# Designing a nanobody against a SpoVG family protein

The target is a SpoVG family protein from Ruminococcus: MAQNTNYKGTKNNNQKKKLPYIKVRIDKLVDIDNCNTKAFASVTVGGAVAIHGIRVMNSRKGLFVAMPASNYVDENGETKFSEIAHPISKESRDMLNSKVMEVYHQALDEQQSEKETEDMSEDESESFTQSM

The starting nanobody, numbered sequentially along its chain, is: DVQLVESGGGLVQAGGSLRLSCAASGFDFEYFLMYWGRQAPGKGREWVSFIFSSGRYAAYASSVKGRFTISRDNAKNTLYLQMNNLKPEDTALYYCAKLDTDGNLIGHSWGQGTQVTVSS

Predicted structure:
């Protein structure tokens, strides 16, 4: 039985199609100096499925996109996270993350433009440096 | 099997122009935000420009704004950097990059680079 395949960045032989389009919305930019959460985001996959609770996070190792997750305590007493909704291949995760980063950069640029409109301050578009 | 192959570098006099290309393979290029970066001798790597997957939005480092133009051709899986009014300070190894997640961390895959040398 032919399956309508693997949407997760692996193309099936019969379609050789692009991955489903991803539409991203930044729900909120977090403008708090000591907060590791930088933004909340939502995505719509293929015009059919909405995923909420996505966050752009800063960590000591760099930026990451946190998918919605539940937690549990493992045998060592350590809290672990299990993603509830997530890309299932490296290619699809990279593609989703790329789109989230585009929309995040655009949101930051819009915030910068609002500041410049008020006082004609120095151009800070270089802030796209991705704090990586 | 991601491959990014830069070309178009060379020696040019100050005030001149070069157009760099980056041929991409091994991934669905049209879905990715793409970057140009550079590394001058004795300096750290610096970001030059990026362009959205659609090609409709691009941003530039202040040192190159107005002189460099990033573009892409998604049908040919190719990224470009048009460099005009080149200055000796632009001398560097130029490379393109694609987002490449390491576990959950945002990282990048880089090409080998193409050398641009601007003489006075």
């Amino acid at each position: 039985m032919a399956q309508n395949t693997n949407y997760k960045g692996t193309k099936n032989n019969n379609q050789k199609k692009k991955l489903p389009y991803i539409k991203v919305r930044i729900d909120k930019l977090v403008d708090i100096d000591n907060c590791n959460t930088k933004a909340f985001a939502s995505v719509t996959v293929g015009g059919a499925v909405a995923i909420h609770g996505i966050r752009v996070m800063n960590s000591r190792k760099g930026l990451f996109v946190a998918m919605p997750a539940s937690n549990y305590v493992d045998e060592n007493g350590e809290t672990k996270f299990s993603e509830i909704a997530h890309p299932i291949s490296k290619e699809s995760r990279d593609m989703l993350n790329s789109k989230v980063m585009e929309v995040y950069h655009q949101a930051l640029d819009e915030q910068q433009s609002e500041k410049e409109t008020e006082d004609m301050s120095e151009d800070e578009s270089e802030s796209f440096t991705q704090s990586m | 099997d991601v491959q990014l192959v830069e070309s178009g570098g060379g020696l040019v006099q100050a005030g001149g122009s070069l157009r760099l290309s980056c041929a991409a393979s091994g991934f669905d290029f049209e879905y990715f935000l793409m970057y140009w970066g550079r590394q001058a001798p004795g300096k750290g790597r610096e970001w030059v420009s990026f362009i959205f997957s659609s090609g409709r939005y691009a941003a530039y480092a202040s040192s190159v704004k107005g002189r460099f133009t990033i573009s892409r051709d998604n049908a040919k899986n190719t990224l470009y950097l048009q460099m005009n009014n080149l200055k000796p300070e632009d001398t560097a190894l130029y490379y393109c990059a694609k987002l490449d997640t390491d576990g959950n961390l945002i990282g990048h895959s880089w090409g080998q680079g193409t050398q641009v040398t601007v003489s006075s």

Nothing here has been measured: all structures and effects on binding are computed predictions.

## CDR3 and the target's 59–64 segment

What does N104R/L105Y, in the binder's CDR3, do to the starting design? Computed binding goes up, and the pair is kept in the baseline, the design on which the next step builds. The binder's L105 touches only target K61, whereas Y105 spreads across K61, G62 and F64. Beside it, R104 rests against target F64, which N104 only grazes. The larger side chains probably cover this patch better, though neither can be credited alone.

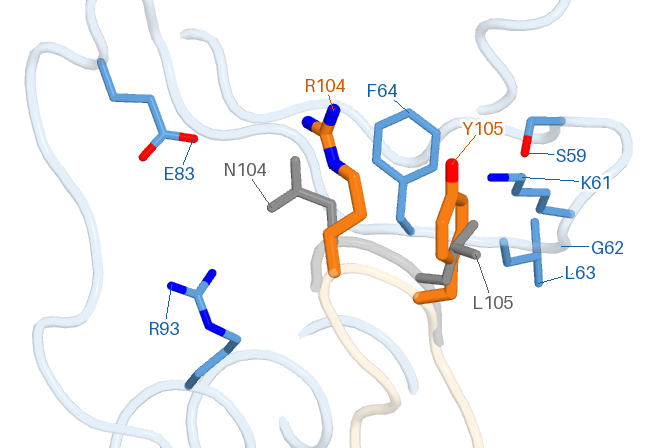
N104R/L105Y near target K61, G62 and F64, with old side chains in gray, new ones in orange and target residues in blue. These views use one predicted model apiece and draw its polar contacts as dashes; only those that persist from model to model count as bonds in the text.

How does F32N/F50N/T101Q, with one change in each CDR, fare? It is expected to hurt badly. In the baseline, the binder's F32 lies against target D94, M95 and S98, its F50 meets target H105, and its T101 hydrogen-bonds to target K90, D94 and N97. The variant cannot be placed reliably. Losing two aromatic surfaces is a plausible cause, but the longer glutamine may also disturb the hydrogen bonds.

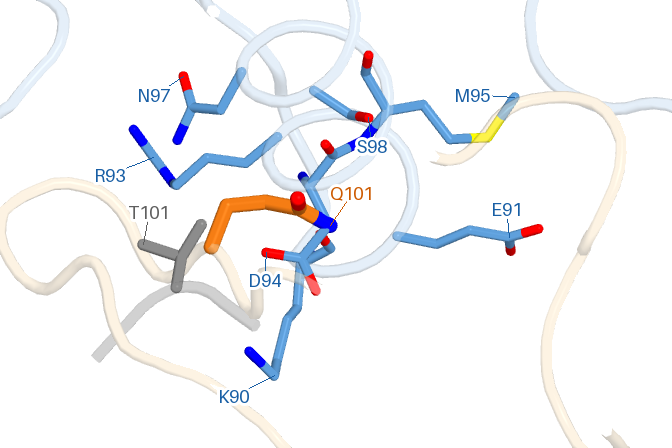
T101Q laid onto the earlier design's pose, near target K90, D94 and N97.

What about L99F alone, in CDR3? Computed binding goes down. The leucine sits against target D94, N97 and S98, while the phenylalanine contacts N97, S98 and M101, farther along the helix. Meanwhile the binder's T101 loses its backbone hydrogen bonds to target K90 and D94, and its bond to N97. The bulkier ring seems to fit only at its neighbor's expense.

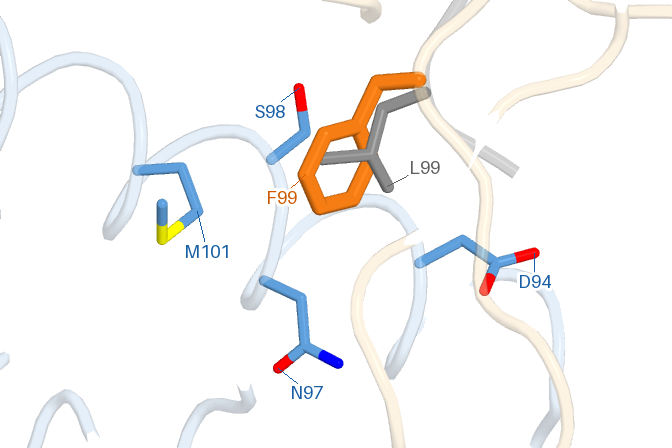
L99F beside target D94, N97, S98 and M101.

What happens when Y105N puts a small amide in CDR3? Predicted binding falls sharply, and the binder no longer has a dependable position on the target. Because this change comes alone, it suggests that the baseline relies on the tyrosine's broad contact with target K61, G62 and F64.

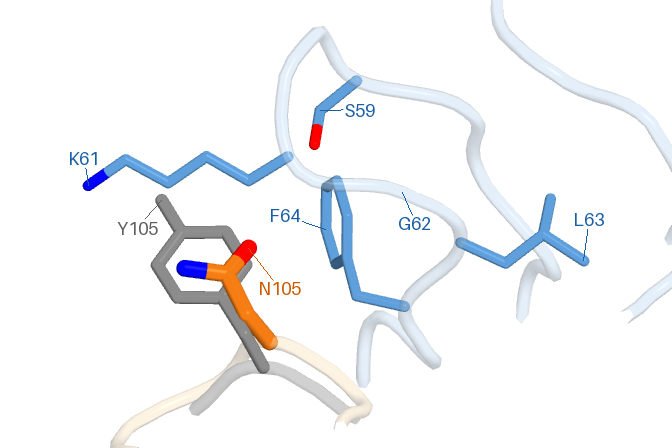
Y105N with target K61, G62 and F64.

And E30R/Y105E, which reverses a charge in CDR1 and adds one in CDR3? This too is expected to hurt greatly, and no trustworthy complex emerges. The binder's E30 only brushes target K8, so suspicion falls mainly on replacing the ring that covers target K61, G62 and F64. Glutamate could in principle pair with K61, but nothing suggests that this compensates.

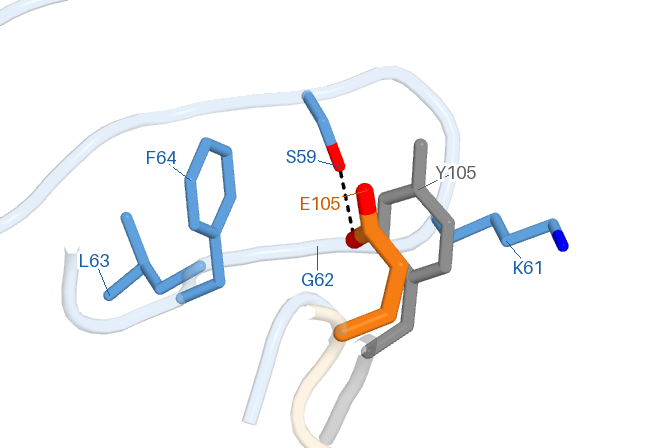
Y105E alongside target S59, K61 and F64.

## Along the target's helix

What comes of shrinking a CDR2 side chain with F52S? The change is expected to help, and it joins the baseline. The phenylalanine leans on target E102 and Q106, whereas the serine hardly reaches E102. Elsewhere, the binder's L33 gains contact with target S98. Removing the ring may let the neighboring loop settle against the helix, so a side chain that makes contacts is not necessarily an asset.

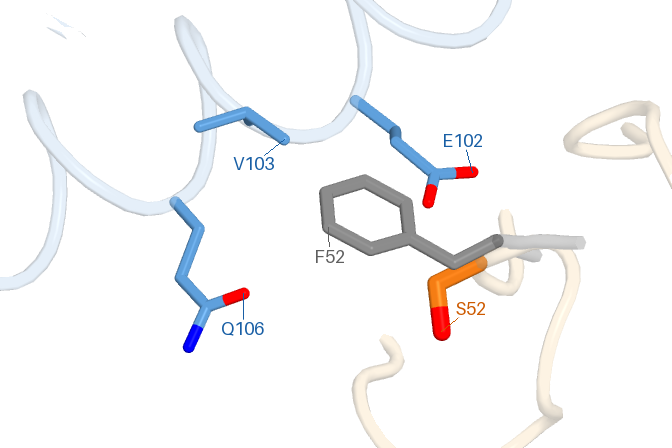
F52S near target E102 and Q106.

Where does F32R/F50Y/Y57N, spanning CDR1 and CDR2, lead? Computed binding drops steeply, leaving the arrangement of the complex uncertain. Before the changes, the binder's F32 covers target D94, M95 and S98, and its F50 touches target H105, F128 and M132. Its Y57 lies along target Q106 and hydrogen-bonds to D109. Removing the rings at 32 and 57 may be costly, but this step cannot separate the three effects.

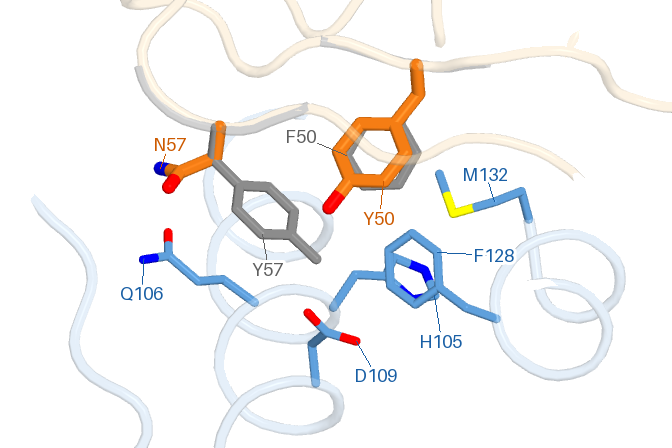
F50Y and Y57N laid onto the earlier design's pose, near target H105, Q106 and D109.

How does the design respond to D28T/Y31N/D100T, in CDR1 and CDR3? Its computed binding rises, and all three changes are carried forward. The binder's D28 sits near target E91 and its D100 near target D94, both pairings of negative charges that threonine removes. T100 gives up a salt bridge to target K90 but hydrogen-bonds to both K90 and D94, while N31 keeps the tyrosine's contact with target M95.

The binder also shifts, bringing its S52 against target E102 and taking its L99 off target D94. Relief of charge repulsion is a reasonable explanation for the combined gain.

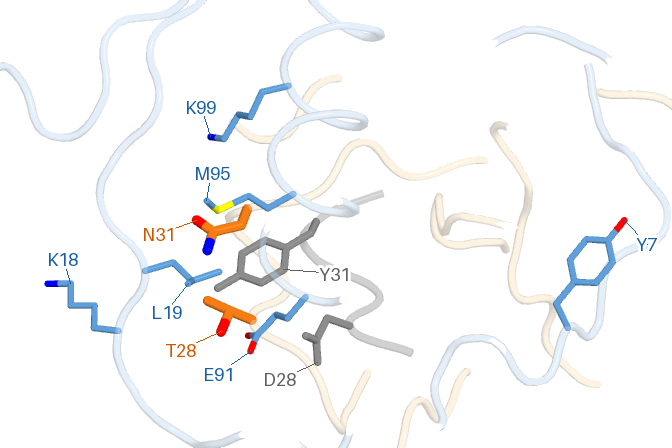
D28T and Y31N near target E91 and M95.

What is the effect of S53Y in CDR2? It brings a large drop in computed binding. The serine's hydroxyl hydrogen-bonds to target K99 and E102. Tyrosine lies against both, but only the backbone bond to E102 survives. The binder moves, and its L33 loses contact with target M101, as does its S52 with target E102. This site appears to suit a short polar side chain.

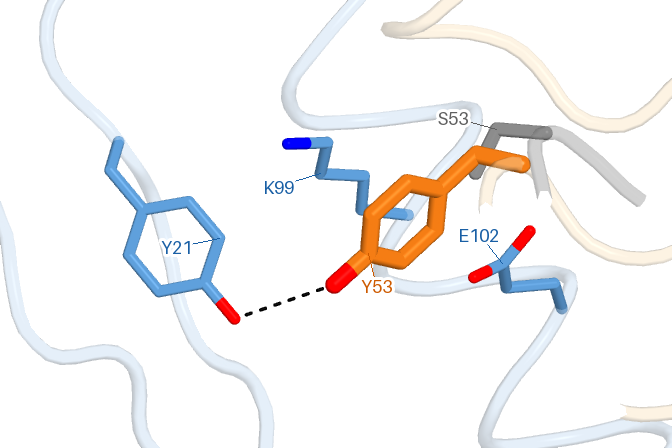
S53Y with target K99 and E102.

## The far end of CDR3 and its surroundings

Does D102V/G107A/H108D, all within CDR3, make a difference? It is expected to hurt severely, and the binder's placement becomes unreliable. None of the three original residues touches the target consistently, so contacts do not explain the result. An effect on the loop's shape is one possibility.

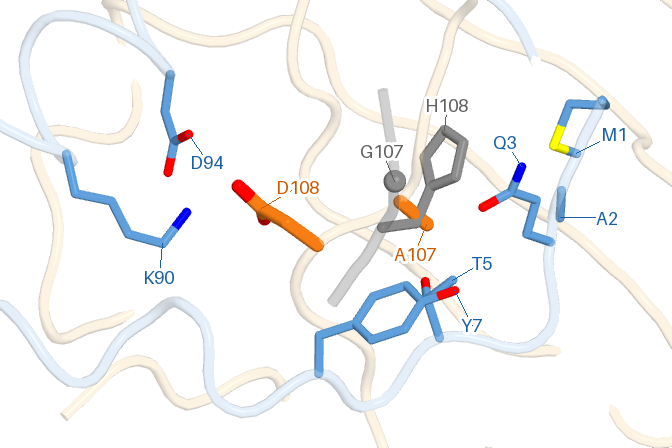
G107A and H108D laid onto the earlier design's pose, with target residues including Y7, K90 and D94.

What follows from T101R/R104V/I106N in the same loop? Computed binding goes far down, with no credible complex to inspect. In the baseline, the binder's T101 hydrogen-bonds to target K90 and D94, and its R104 rests on target F64. Its I106 pairs backbone to backbone with target L63 and nestles among L63, N97 and M101. A polar residue in that largely nonpolar spot could be harmful, as could a bulky arginine in place of threonine.

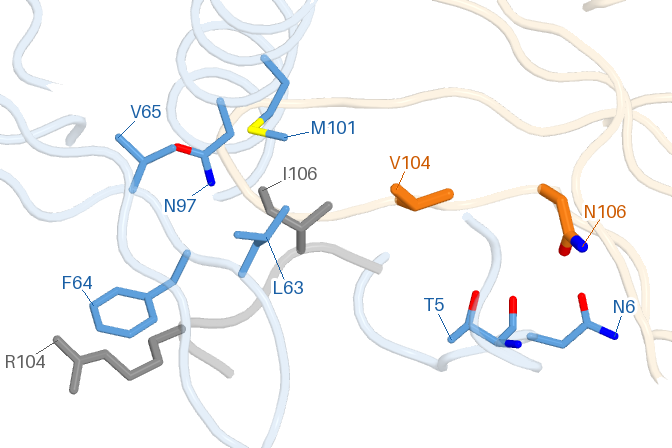
R104V and I106N laid onto the earlier design's pose, near target L63, F64, N97 and M101.

How does F50Y/G107A/H108F, across CDR2 and CDR3, turn out? Computed binding goes up, making this the new baseline. The binder's Y50 keeps the ring contact with target H105 and adds a hydrogen bond to D109. Its F108 reaches target M132, where the histidine had no steady partner, and A107 still makes no lasting contact. As the binder shifts, its framework W47 also meets M132, while its S52 eases away from target E102.

The added hydroxyl and the aromatic contacts with methionine may both contribute. F50Y and G107A each appear in an earlier losing combination, which shows how little a group's failure says about one member.

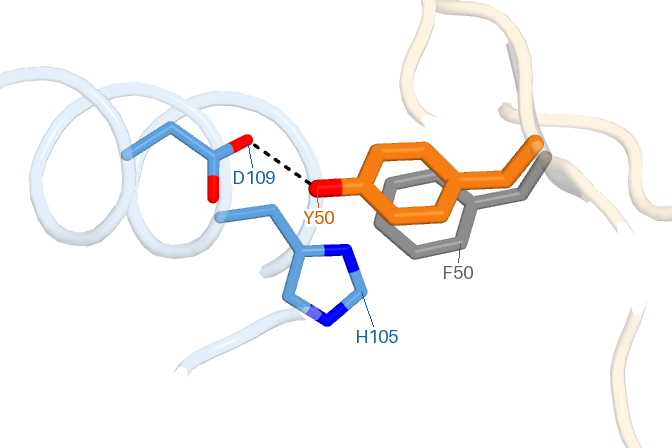
F50Y beside target H105 and D109.

## Across the three CDRs

What if L33S/Y35Q/Y57T puts smaller polar residues into CDR1 and CDR2? Together they are expected to hurt a great deal. The binder's S33 keeps the backbone bond to target S98 and adds a side-chain bond, but lacks the leucine's contacts with M101 and E102. Q35 touches target F128 instead of H105 and M132, and T57 loses target D109 and scarcely reaches Q106.

The binder's Y50 also loses target H105 and D109. New hydrogen bonds, including those from its T28 to target E91, apparently cannot replace so much contact along the helix.

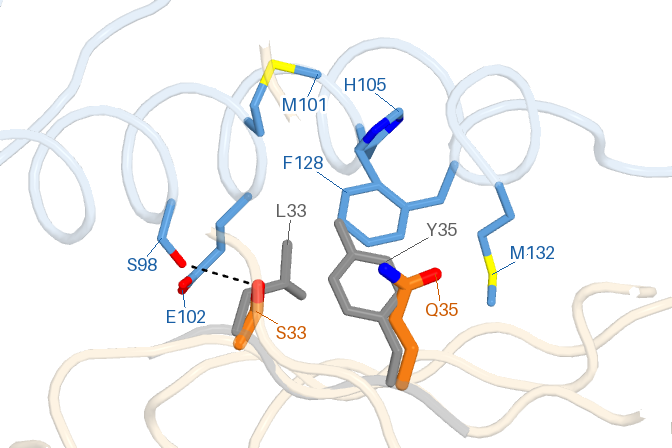
L33S and Y35Q with target S98, M101, E102, H105, F128 and M132.

Which way does F27R/S52M/Y105N move computed binding? It moves it down. The binder's F27 only skims target K16, whereas R27 forms a salt bridge with target E91, and M52 makes fuller contact with target E102 than the serine does. Here N105 has a defined position, touching target K61 and hydrogen-bonding to S59 and the backbone of G62 and L63. However, it no longer covers F64, and the binder's K98 loses its salt bridge to target D94. Those losses may outweigh the gains.

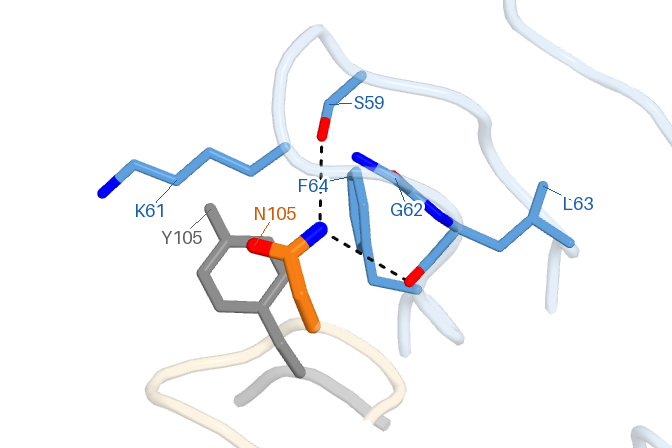
Y105N near target S59, K61, G62, L63 and F64.

What should we expect from F32Y/L99P/F108L, in CDR1 and CDR3? Computed binding stays about level, and the baseline is retained. The binder's Y32 preserves the contacts with target D94, M95 and S98 and adds a hydrogen bond to the backbone of E91. P99 keeps target S98 but gives up N97 and M101, while L108 still meets target M132. The binder's L33 and I106 gain contact with target S98 and F64, respectively. The gains and losses may cancel, or each may be small.

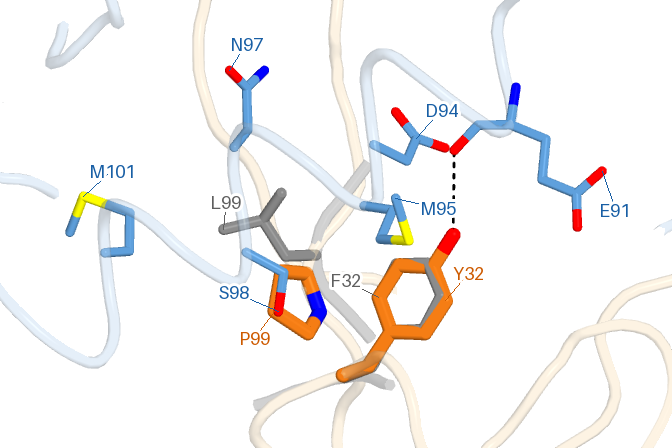
F32Y and L99P along target E91, D94, M95, N97, S98 and M101.

How does S53Y behave on the current baseline, which now carries F50Y/G107A/H108F? It is again expected to hurt, though by a smaller margin. As before, tyrosine lies against target K99 and E102 and keeps the backbone bond to E102, but forfeits the serine's side-chain hydrogen bonds. Seeing the same trade in two backgrounds strengthens the inference that those bonds matter.

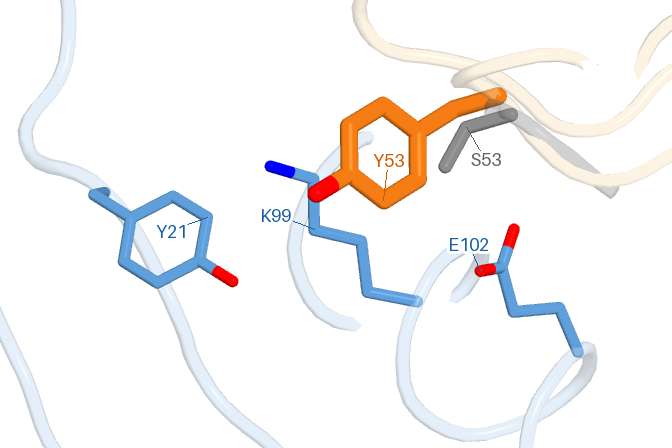
S53Y near target Y21, K99 and E102.

## The whole interface

The best design carries D28T/Y31N/F50Y/F52S/D100T/N104R/L105Y/G107A/H108F. Its interface is predicted with confidence, and its computed binding is far above that of the starting nanobody.

Its sequence is: DVQLVESGGGLVQAGGSLRLSCAASGFTFENFLMYWGRQAPGKGREWVSYISSSGRYAAYASSVKGRFTISRDNAKNTLYLQMNNLKPEDTALYYCAKLTTDGRYIAFSWGQGTQVTVSS

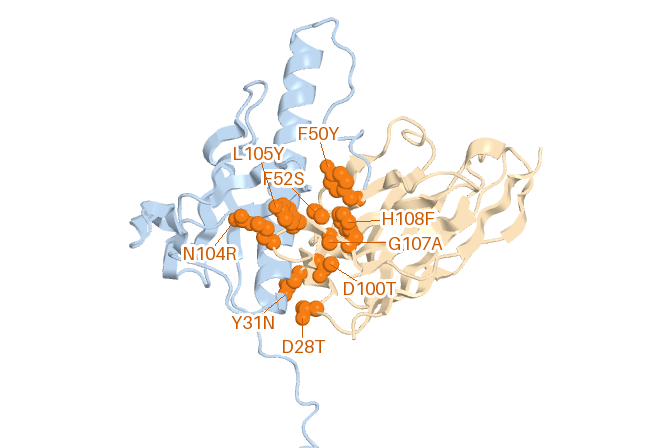
The final complex, with the target in pale blue, the binder in pale orange and side chains that differ from the start as orange spheres.

Along the target's helix, the predictions favor nonpolar and aromatic cover: a ring at binder position 32, leucine at 33, and tyrosines at 35, 50 and 57, the last two hydrogen-bonding to target D109. Much of this support comes from grouped changes. Single changes give clearer support for serine at binder positions 52 and 53, beside target E102.

Near target E91 and D94, the predictions favor neutral threonines at binder positions 28 and 100, along with the binder's K98 salt bridge and T101 hydrogen bonds. At the target's 59–64 segment they favor the binder's R104, Y105 and I106, with the tyrosine best supported. A nonpolar residue at binder position 108 appears to suit target M132.

They disfavor acidic side chains facing the target's acids, aromatic bulk at binder positions 52, 53 and 99, and trading the broad contacts of the key rings and L33 for small polar groups, even when those groups make new hydrogen bonds.